# A nanobody at the surface of MutS

The starting design is a 112-residue nanobody (VHH) set against a helix-and-loop surface of the bacterial DNA mismatch repair protein MutS.

Target: MEQDNSEAHEMPLDGTLDLHTFDPKDVKELIPDFIEACLEKEIYHVRIIHGKGKGVLRQIVHSVLENHPAVASFRHESGSGGSWGATVVDLRKQVG

Starting design: EVQLVESGGGLVQAGGSLRLSCVASGIIFSKKLLAWYRQPPGNERDWVATIVSRLLFYADSVKGRFTVSRDNAKNTLYLQMNSLEPEDTATYYCWDRENRIWGQGTLVTVSS

Here is the predicted structure of the unmutated complex.
């Protein structure tokens, strides 16, 4: 089956990943992919904006972060204004 | 033997277009992260674009002009370069992060 690039998402590589419009099924793979891109560009402070809901997306985010070897720590960060819920992540610098 | 081979470089006038290809042999391309870098003459290798799964990222200098894509059936990474400028002159390299291998490079020369 031919892969269609029309589903591709152009994003800034500034450390912020906004998950509000993504299908929850995609998030489990999306987060490690975004982290890998950040590490390649030596971005070690990441902010993941997860959406409103029953907390399913947040739980997926935290589960992925807990198991990711490049994640040093993460913590909740409440949104403000019209958004709520983000997780701030500190990534390990490569230590040789 | 595992190799990445870039092609599609050449001489083009400013404002022109080129499409670069990078074909992997001996492996299936990593589904994690593939990238294009370029090295202008006498300068350091600079990041151009990254594709990881369905996420696309571009250096500010190429946004709106370059498009990275891949074709998994052909094991090929592409870089479509439009509205080329003389400062885009460089040797372009593809990079497979998971396998930690670079291609040999393809030279792009943009004349004014």
């Amino acid at each position: 089956m031919e892969q269609d690039n029309s589903e591709a998402h152009e994003m800034p590589l500034d450390g912020t990943l906004d998950l509000h419009t993504f299908d929850p099924k995609d998030v489990k793979e999306l987060i490690p992919d975004f982290i890998e891109a950040c590490l390649e560009k030596e971005i070690y402070h990441v902010r993941i904006i997860h959406g409103k809901g029953k907390g399913v997306l947040r739980q997926i985010v935290h589960s992925v972060l807990e198991n990711h070897p490049a994640v040093a720590s993460f913590r909740h960060e409440s949104g403000s204004g019209g958004s709520w819920g983000a997780t701030v992540v500190d990534l390990r610098k490569q230590v040789g | 033997e595992v190799q990445l081979v870039e092609s599609g470089g050449g001489l083009v006038q400013a404002g022109g277009s080129l499409r670069l290809s990078c074909v992997a042999s001996g492996i299936i391309f990593s589904k994690k992260l593939l990238a294009w870098y370029r090295q202008p003459p006498g300068n350091e290798r600079d990041w151009v674009a990254t594709i990881v799964s369905r996420l696309l990222f571009y250096a500010d200098s190429v946004k709106g002009r370059f498009t990275v894509s891949r074709d998994n059936a052909k094991n090929t990474l592409y870089l479509q370069m439009n509205s080329l400028e003389p400062e885009d002159t460089a040797t372009y390299y593809c990079w497979d992060r998971e396998n930690r291998i670079w291609g040999q490079g393809t030279l792009v020369t943009v004349s004014s």

Numbering is sequential along each chain and follows no antibody scheme. All structures and binding effects here are model predictions, and experiments might show otherwise.

In the binder's CDR2, Leu55 and Phe57 rest on a hydrophobic patch formed by the target's Met11, Pro12, Leu13, Phe22, Leu30, Phe34 and Ala37. Binder Arg54 and Leu56 hydrogen-bond through their backbones to the target loop around His9, and Arg54 forms salt bridges with target Glu7 and Asp26. Along an acidic target helix, binder Val52 meets Asp33, Leu33 and Arg97 meet Glu36 and Glu40, and Tyr37 and Trp95 hydrogen-bond to Glu40. The binder's framework Trp47 lies against target Leu13 and Lys41.

Each variant is built on and compared with the parent, meaning the best design up to that point. Substitutions are always in the binder.

## L55V

Swapped into the parent, L55V is predicted to impair binding severely. Leu55 reaches target Met11, Phe22, Leu30 and Phe34, whereas the variant has no reliable pose. Valine is shorter and branches next to the backbone, so it probably cannot fill the same hydrophobic space.

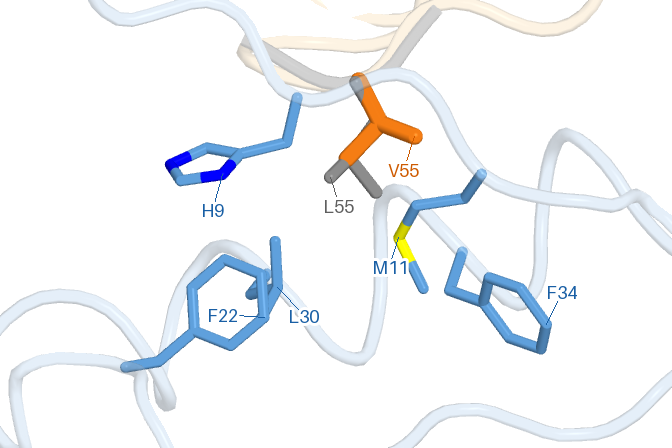
L55V laid onto the parent's pose near target Met11, Phe22, Leu30 and Phe34, with the old side chain gray, the new one orange and target residues blue. Throughout, dashed lines are the polar contacts of just the one model drawn; the description keeps to bonds found in a majority of the models.

## L33P/S53A/F57L/Y58R

This combination greatly weakens predicted binding, and no dependable complex emerges. It replaces the Phe57 ring on the target's hydrophobic patch and the Tyr58 ring against target Glu10, while proline may distort CDR1 where Leu33 meets the helix. No single substitution can be blamed.

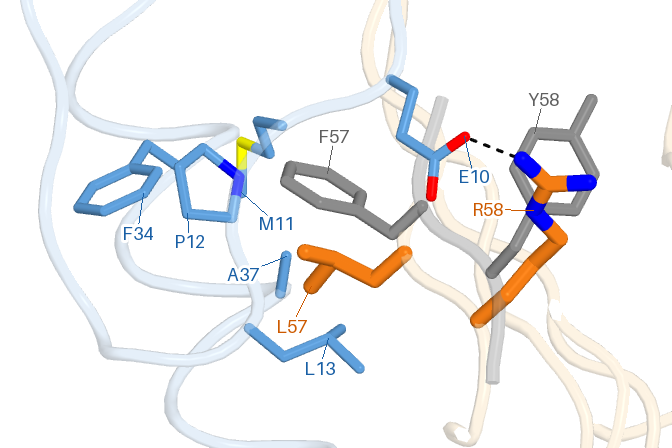
F57L and Y58R beside target Glu10, Met11, Pro12, Leu13, Phe34 and Ala37.

## L33I/S53I/F57P/R97E

Relative to the parent, these substitutions make a far poorer binder in the model, with no settled placement. Proline cannot supply the broad surface of Phe57, and Glu97 puts a negative charge where arginine pairs with target Glu36 and Glu40. Either could be costly, as could the bulk added at position 53.

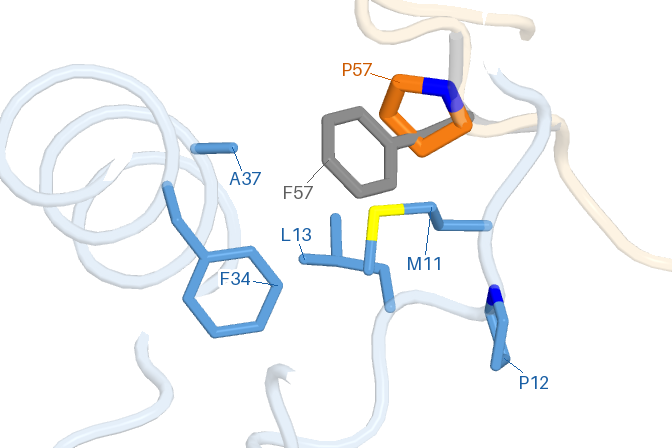
F57P laid onto the parent's pose near target Met11, Pro12, Leu13, Phe34 and Ala37.

## R54K

The predicted binding outlook for R54K is neutral. Lysine keeps the salt bridges to target Glu7 and Asp26 and the backbone hydrogen bond to His9, though it loses arginine's packing against the acidic residues. Either positive side chain appears to serve. The parent keeps Arg54.

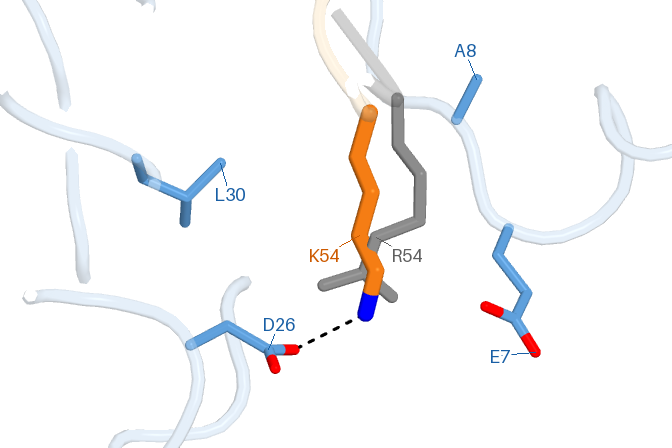
R54K with target Glu7, Ala8, Asp26 and Leu30.

## V52I/R54K/L56Q/R97N

This variant loses much of its predicted affinity and cannot be placed with confidence. R54K is tolerated alone, so suspicion falls on the rest, or on the combination. Ile52 adds bulk beside target Asp33, Gln56 puts a polar group by the His9 loop, and Asn97 removes the charge facing Glu36 and Glu40.

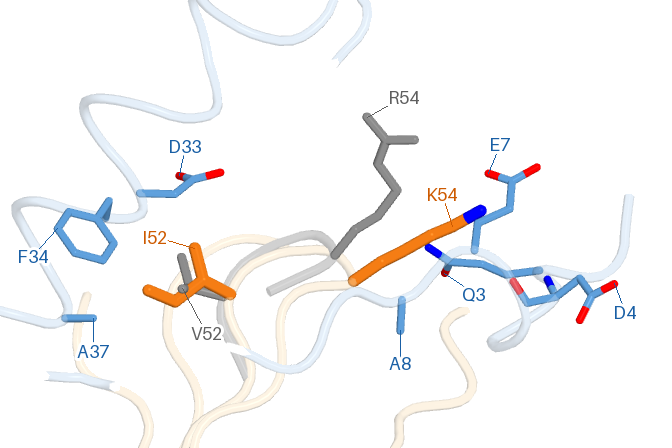
R54K and V52I laid onto the parent's pose near target Glu7, Ala8, Asp33, Phe34 and Ala37.

## L56T

L56T probably gives a worse binder. Threonine preserves the backbone hydrogen bonds to target His9 and Met11 but loses leucine's packing on His9, and binder Arg54 loses its salt bridge to Glu7. A small polar side chain may cover this loop less well.

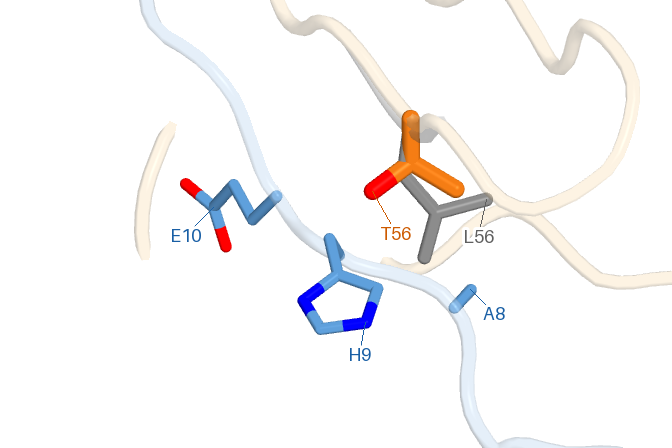
L56T beside target Ala8, His9 and Glu10.

## L56K

Placed in the parent, L56K impairs predicted binding. The backbone hydrogen bonds again survive, while packing moves from target His9 to Ala8. Lysine forms no salt bridge, even with Glu10 nearby. Together with threonine, this suggests that position 56 prefers a nonpolar side chain.

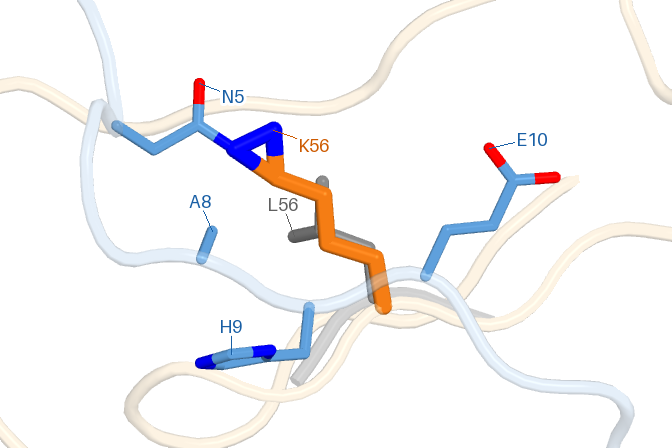
L56K beside target Asn5, Ala8, His9 and Glu10.

## S53G

S53G strengthens predicted binding and becomes the parent. Serine and glycine both only graze target Asp33, so the direct contacts do not explain the gain. Glycine may let the CDR2 turn relax or sit closer. In this new parent, binder Leu56 lies against target Ala8 and Glu10, and Arg54 retains its salt bridge to Asp26 but no longer has one to Glu7.

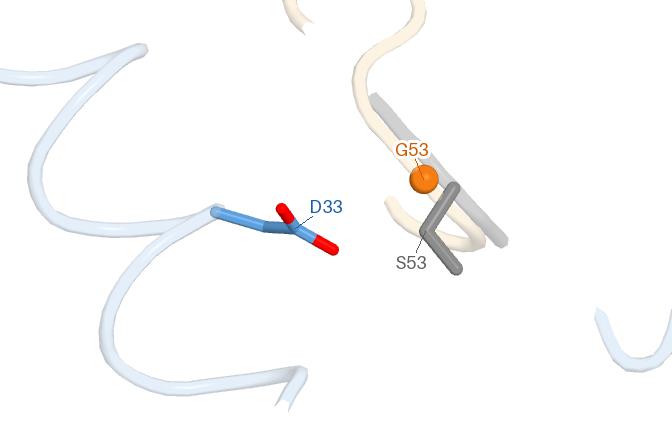
S53G next to target Asp33.

## G53V

Relative to the Gly53 parent, G53V is predicted to be a much poorer binder. Valine does pack against target Asp33, but binder Phe57 loses contact with Pro12. A branched side chain here plausibly strains the turn or shifts CDR2 on the hydrophobic patch, costing more than the added contact returns.

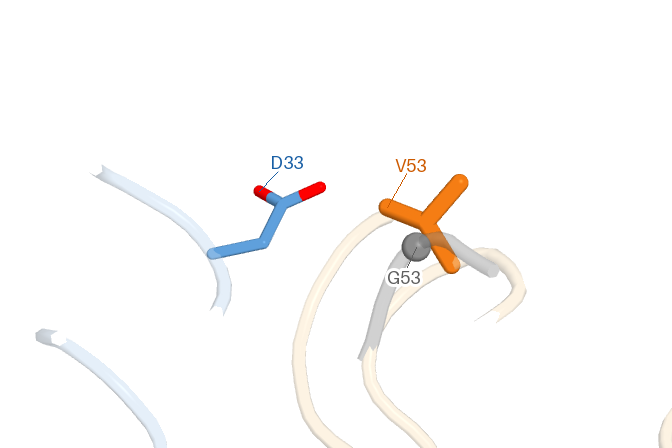
G53V next to target Asp33.

## K32L/F57T/Y58L/W95D

The computed outlook for this set is strongly negative, with no credible pose. Lys32 only brushes target Glu36, but Phe57 and Tyr58 both present rings to the target, and these are lost. Asp95 also replaces a hydrogen-bond donor to target Glu40 with a like charge. The individual costs cannot be separated.

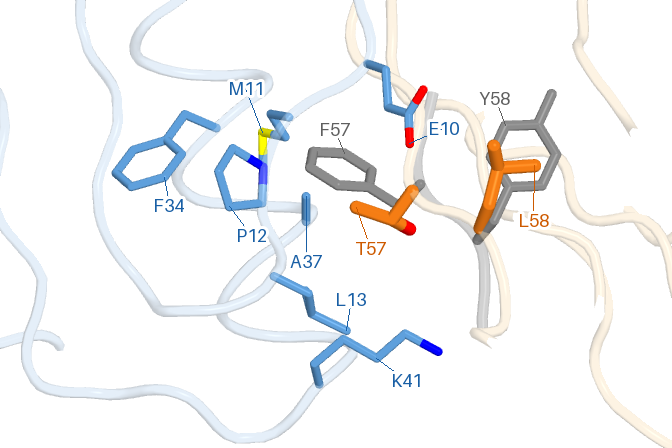
F57T and Y58L near target Glu10, Met11, Pro12, Leu13, Phe34 and Ala37.

## K32R/G53L/R54K/F57L

The variant carrying these substitutions suffers a large loss of predicted affinity, and its position on the target is uncertain. K32R and R54K conserve charge. The likelier causes are Leu53, which adds bulk beside target Asp33 as valine does, and Leu57, which offers the hydrophobic patch less surface than phenylalanine.

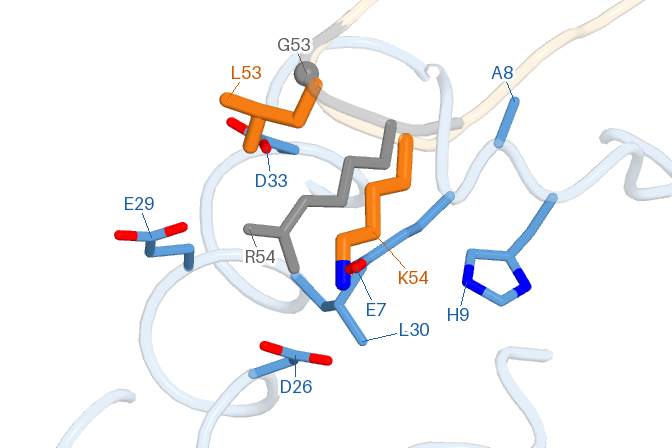
R54K and G53L laid onto the parent's pose near target Glu7, His9, Asp26, Glu29, Leu30 and Asp33.

## R54K/L56V/R97N/R100K

This combination is probably a better binder, and all four substitutions pass into the new parent. Lys54 keeps the Asp26 salt bridge and the His9 backbone bond, and packs on target His9 in place of Glu7. Val56 reproduces leucine's contacts with the target loop. Asn97 stays against target Glu40 but gives up the salt bridges to it and Glu36. Position 100 has no lasting target contact with either side chain.

The contacts offer no clear source for the gain, and no one substitution can claim it. They do show that a charge at position 97 is dispensable in this setting. R54K and R97N also occur in the unfavorable V52I/R54K/L56Q/R97N variant, so the accompanying residues matter.

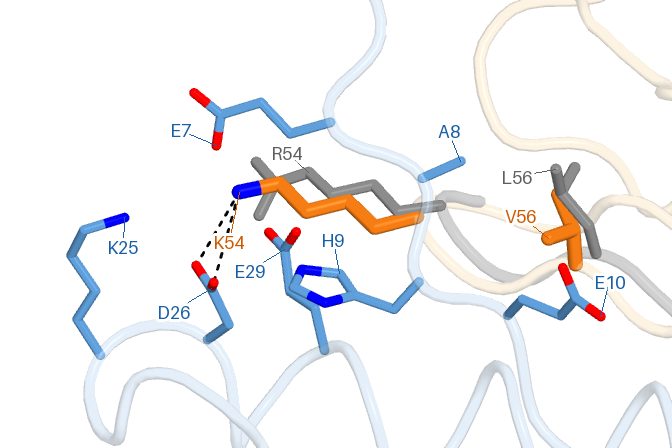
R54K and L56V among target Glu7, Ala8, His9, Glu10 and Asp26.

## L55W

Introduced into this parent, L55W sharply impairs modelled binding. Leu55 here lies against target Phe22, Leu30, Asp33 and Phe34. Tryptophan adds contacts with His9, Met11 and Asp26 and a hydrogen bond to Asp33, but loses Phe34. With valine also unfavorable, the site seems to need leucine's size and shape, and a wider spread of contacts does not make up for fit.

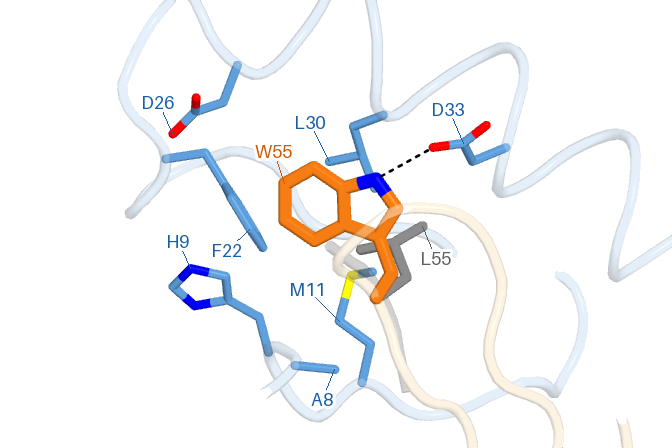
L55W among target His9, Met11, Phe22, Asp26, Leu30 and Asp33.

## V56I

V56I leaves predicted binding about unchanged, and the parent keeps Val56. Isoleucine makes the same contacts with target Ala8 and Glu10 and the same backbone bonds to His9 and Met11, consistent with room for several aliphatic side chains. Elsewhere, binder Asp71 comes close to the like-charged target Glu2, with no evident net cost.

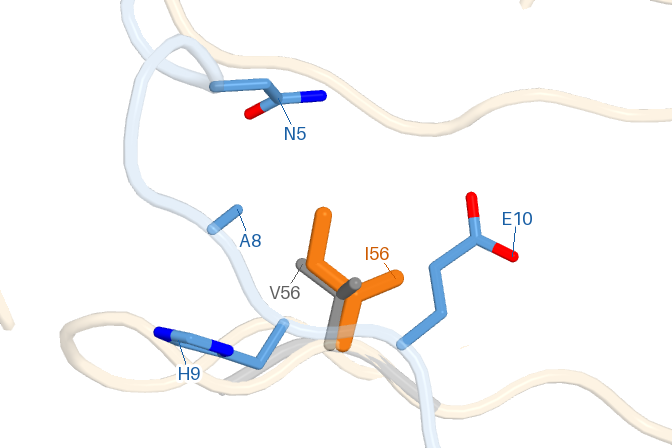
V56I beside target Asn5, Ala8, His9 and Glu10.

## W95R

Compared with the parent, W95R is expected to bind far more weakly. Trp95 hydrogen-bonds to target Glu40, while arginine holds no persistent contact with the target despite its complementary charge. The rigid indole probably presents its donor in the right place and may support neighboring binder residues, which a flexible side chain would do less well.

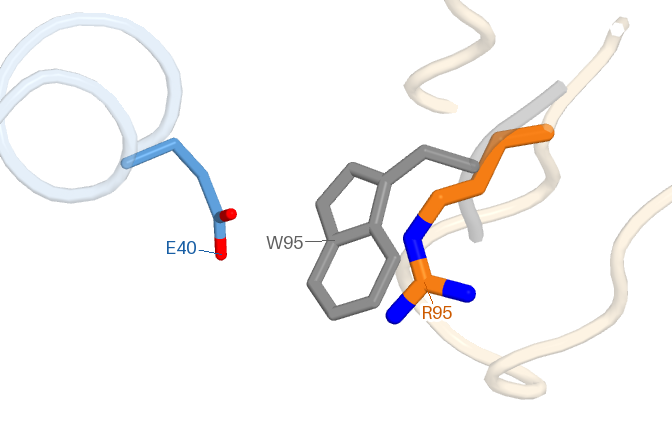
W95R near target Glu40.

## V52T/K54R/F57R/Y58T

The predicted outlook here is strongly negative, and the variant finds no convincing pose. Arg54 has already been accommodated in earlier parents. The other substitutions make the face of CDR2 more polar, most drastically by putting a charge where Phe57 meets target Met11, Leu13 and Phe34. That is a plausible cause, though it is not tested alone.

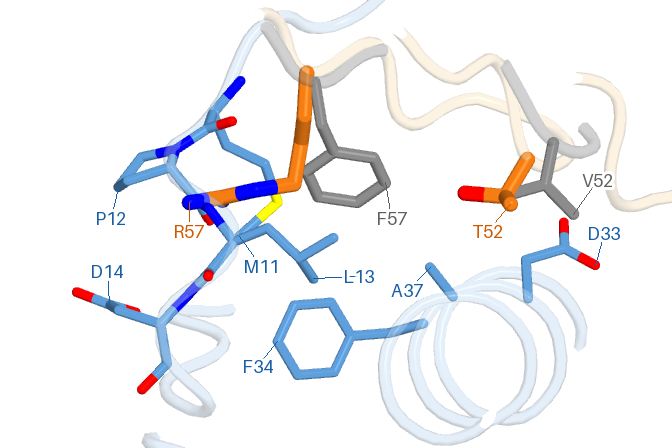
F57R and V52T laid onto the parent's pose near target Met11, Pro12, Leu13, Asp33, Phe34 and Ala37.

## The final design

The best design overall carries S53G/R54K/L56V/R97N/R100K. It is predicted to bind far better than the start, with a confidently modelled interface that also includes a salt bridge from binder Lys31 to target Glu29.

Final design: EVQLVESGGGLVQAGGSLRLSCVASGIIFSKKLLAWYRQPPGNERDWVATIVGKLVFYADSVKGRFTVSRDNAKNTLYLQMNSLEPEDTATYYCWDNENKIWGQGTLVTVSS

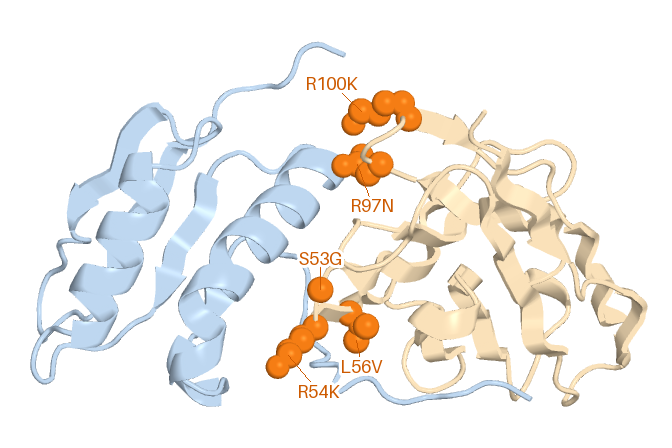
The whole final complex, with the target pale blue, the binder pale orange and side chains that differ from the start as orange spheres.

## What this target wants from a binder

The predictions favor a CDR2 that fits the target's hydrophobic patch closely while pairing its backbone with the His9–Met11 loop. Binder position 55 wants leucine against target Phe22, Leu30 and Phe34, since both valine and tryptophan fare badly. Phe57 is best kept over Met11, Pro12, Leu13, Phe34 and Ala37. Every variant that replaces it is much worse, although each also carries other substitutions, and the same caveat applies to binder Leu33, Val52 and Tyr58.

Around that core, the predictions favor glycine at binder position 53, lysine or arginine at 54 facing target Asp26, and an aliphatic residue at 56. At target Glu40 they favor keeping the hydrogen bond from Trp95, alongside that from the unvaried Tyr37, while position 97 can do without its charge.

The changes to avoid are bulk at 53, a polar or charged side chain at 56, and loss of the ring at 57. Although the target surface is acidic, the added positive charges of L56K and W95R find no salt-bridge partner, and both lower predicted binding.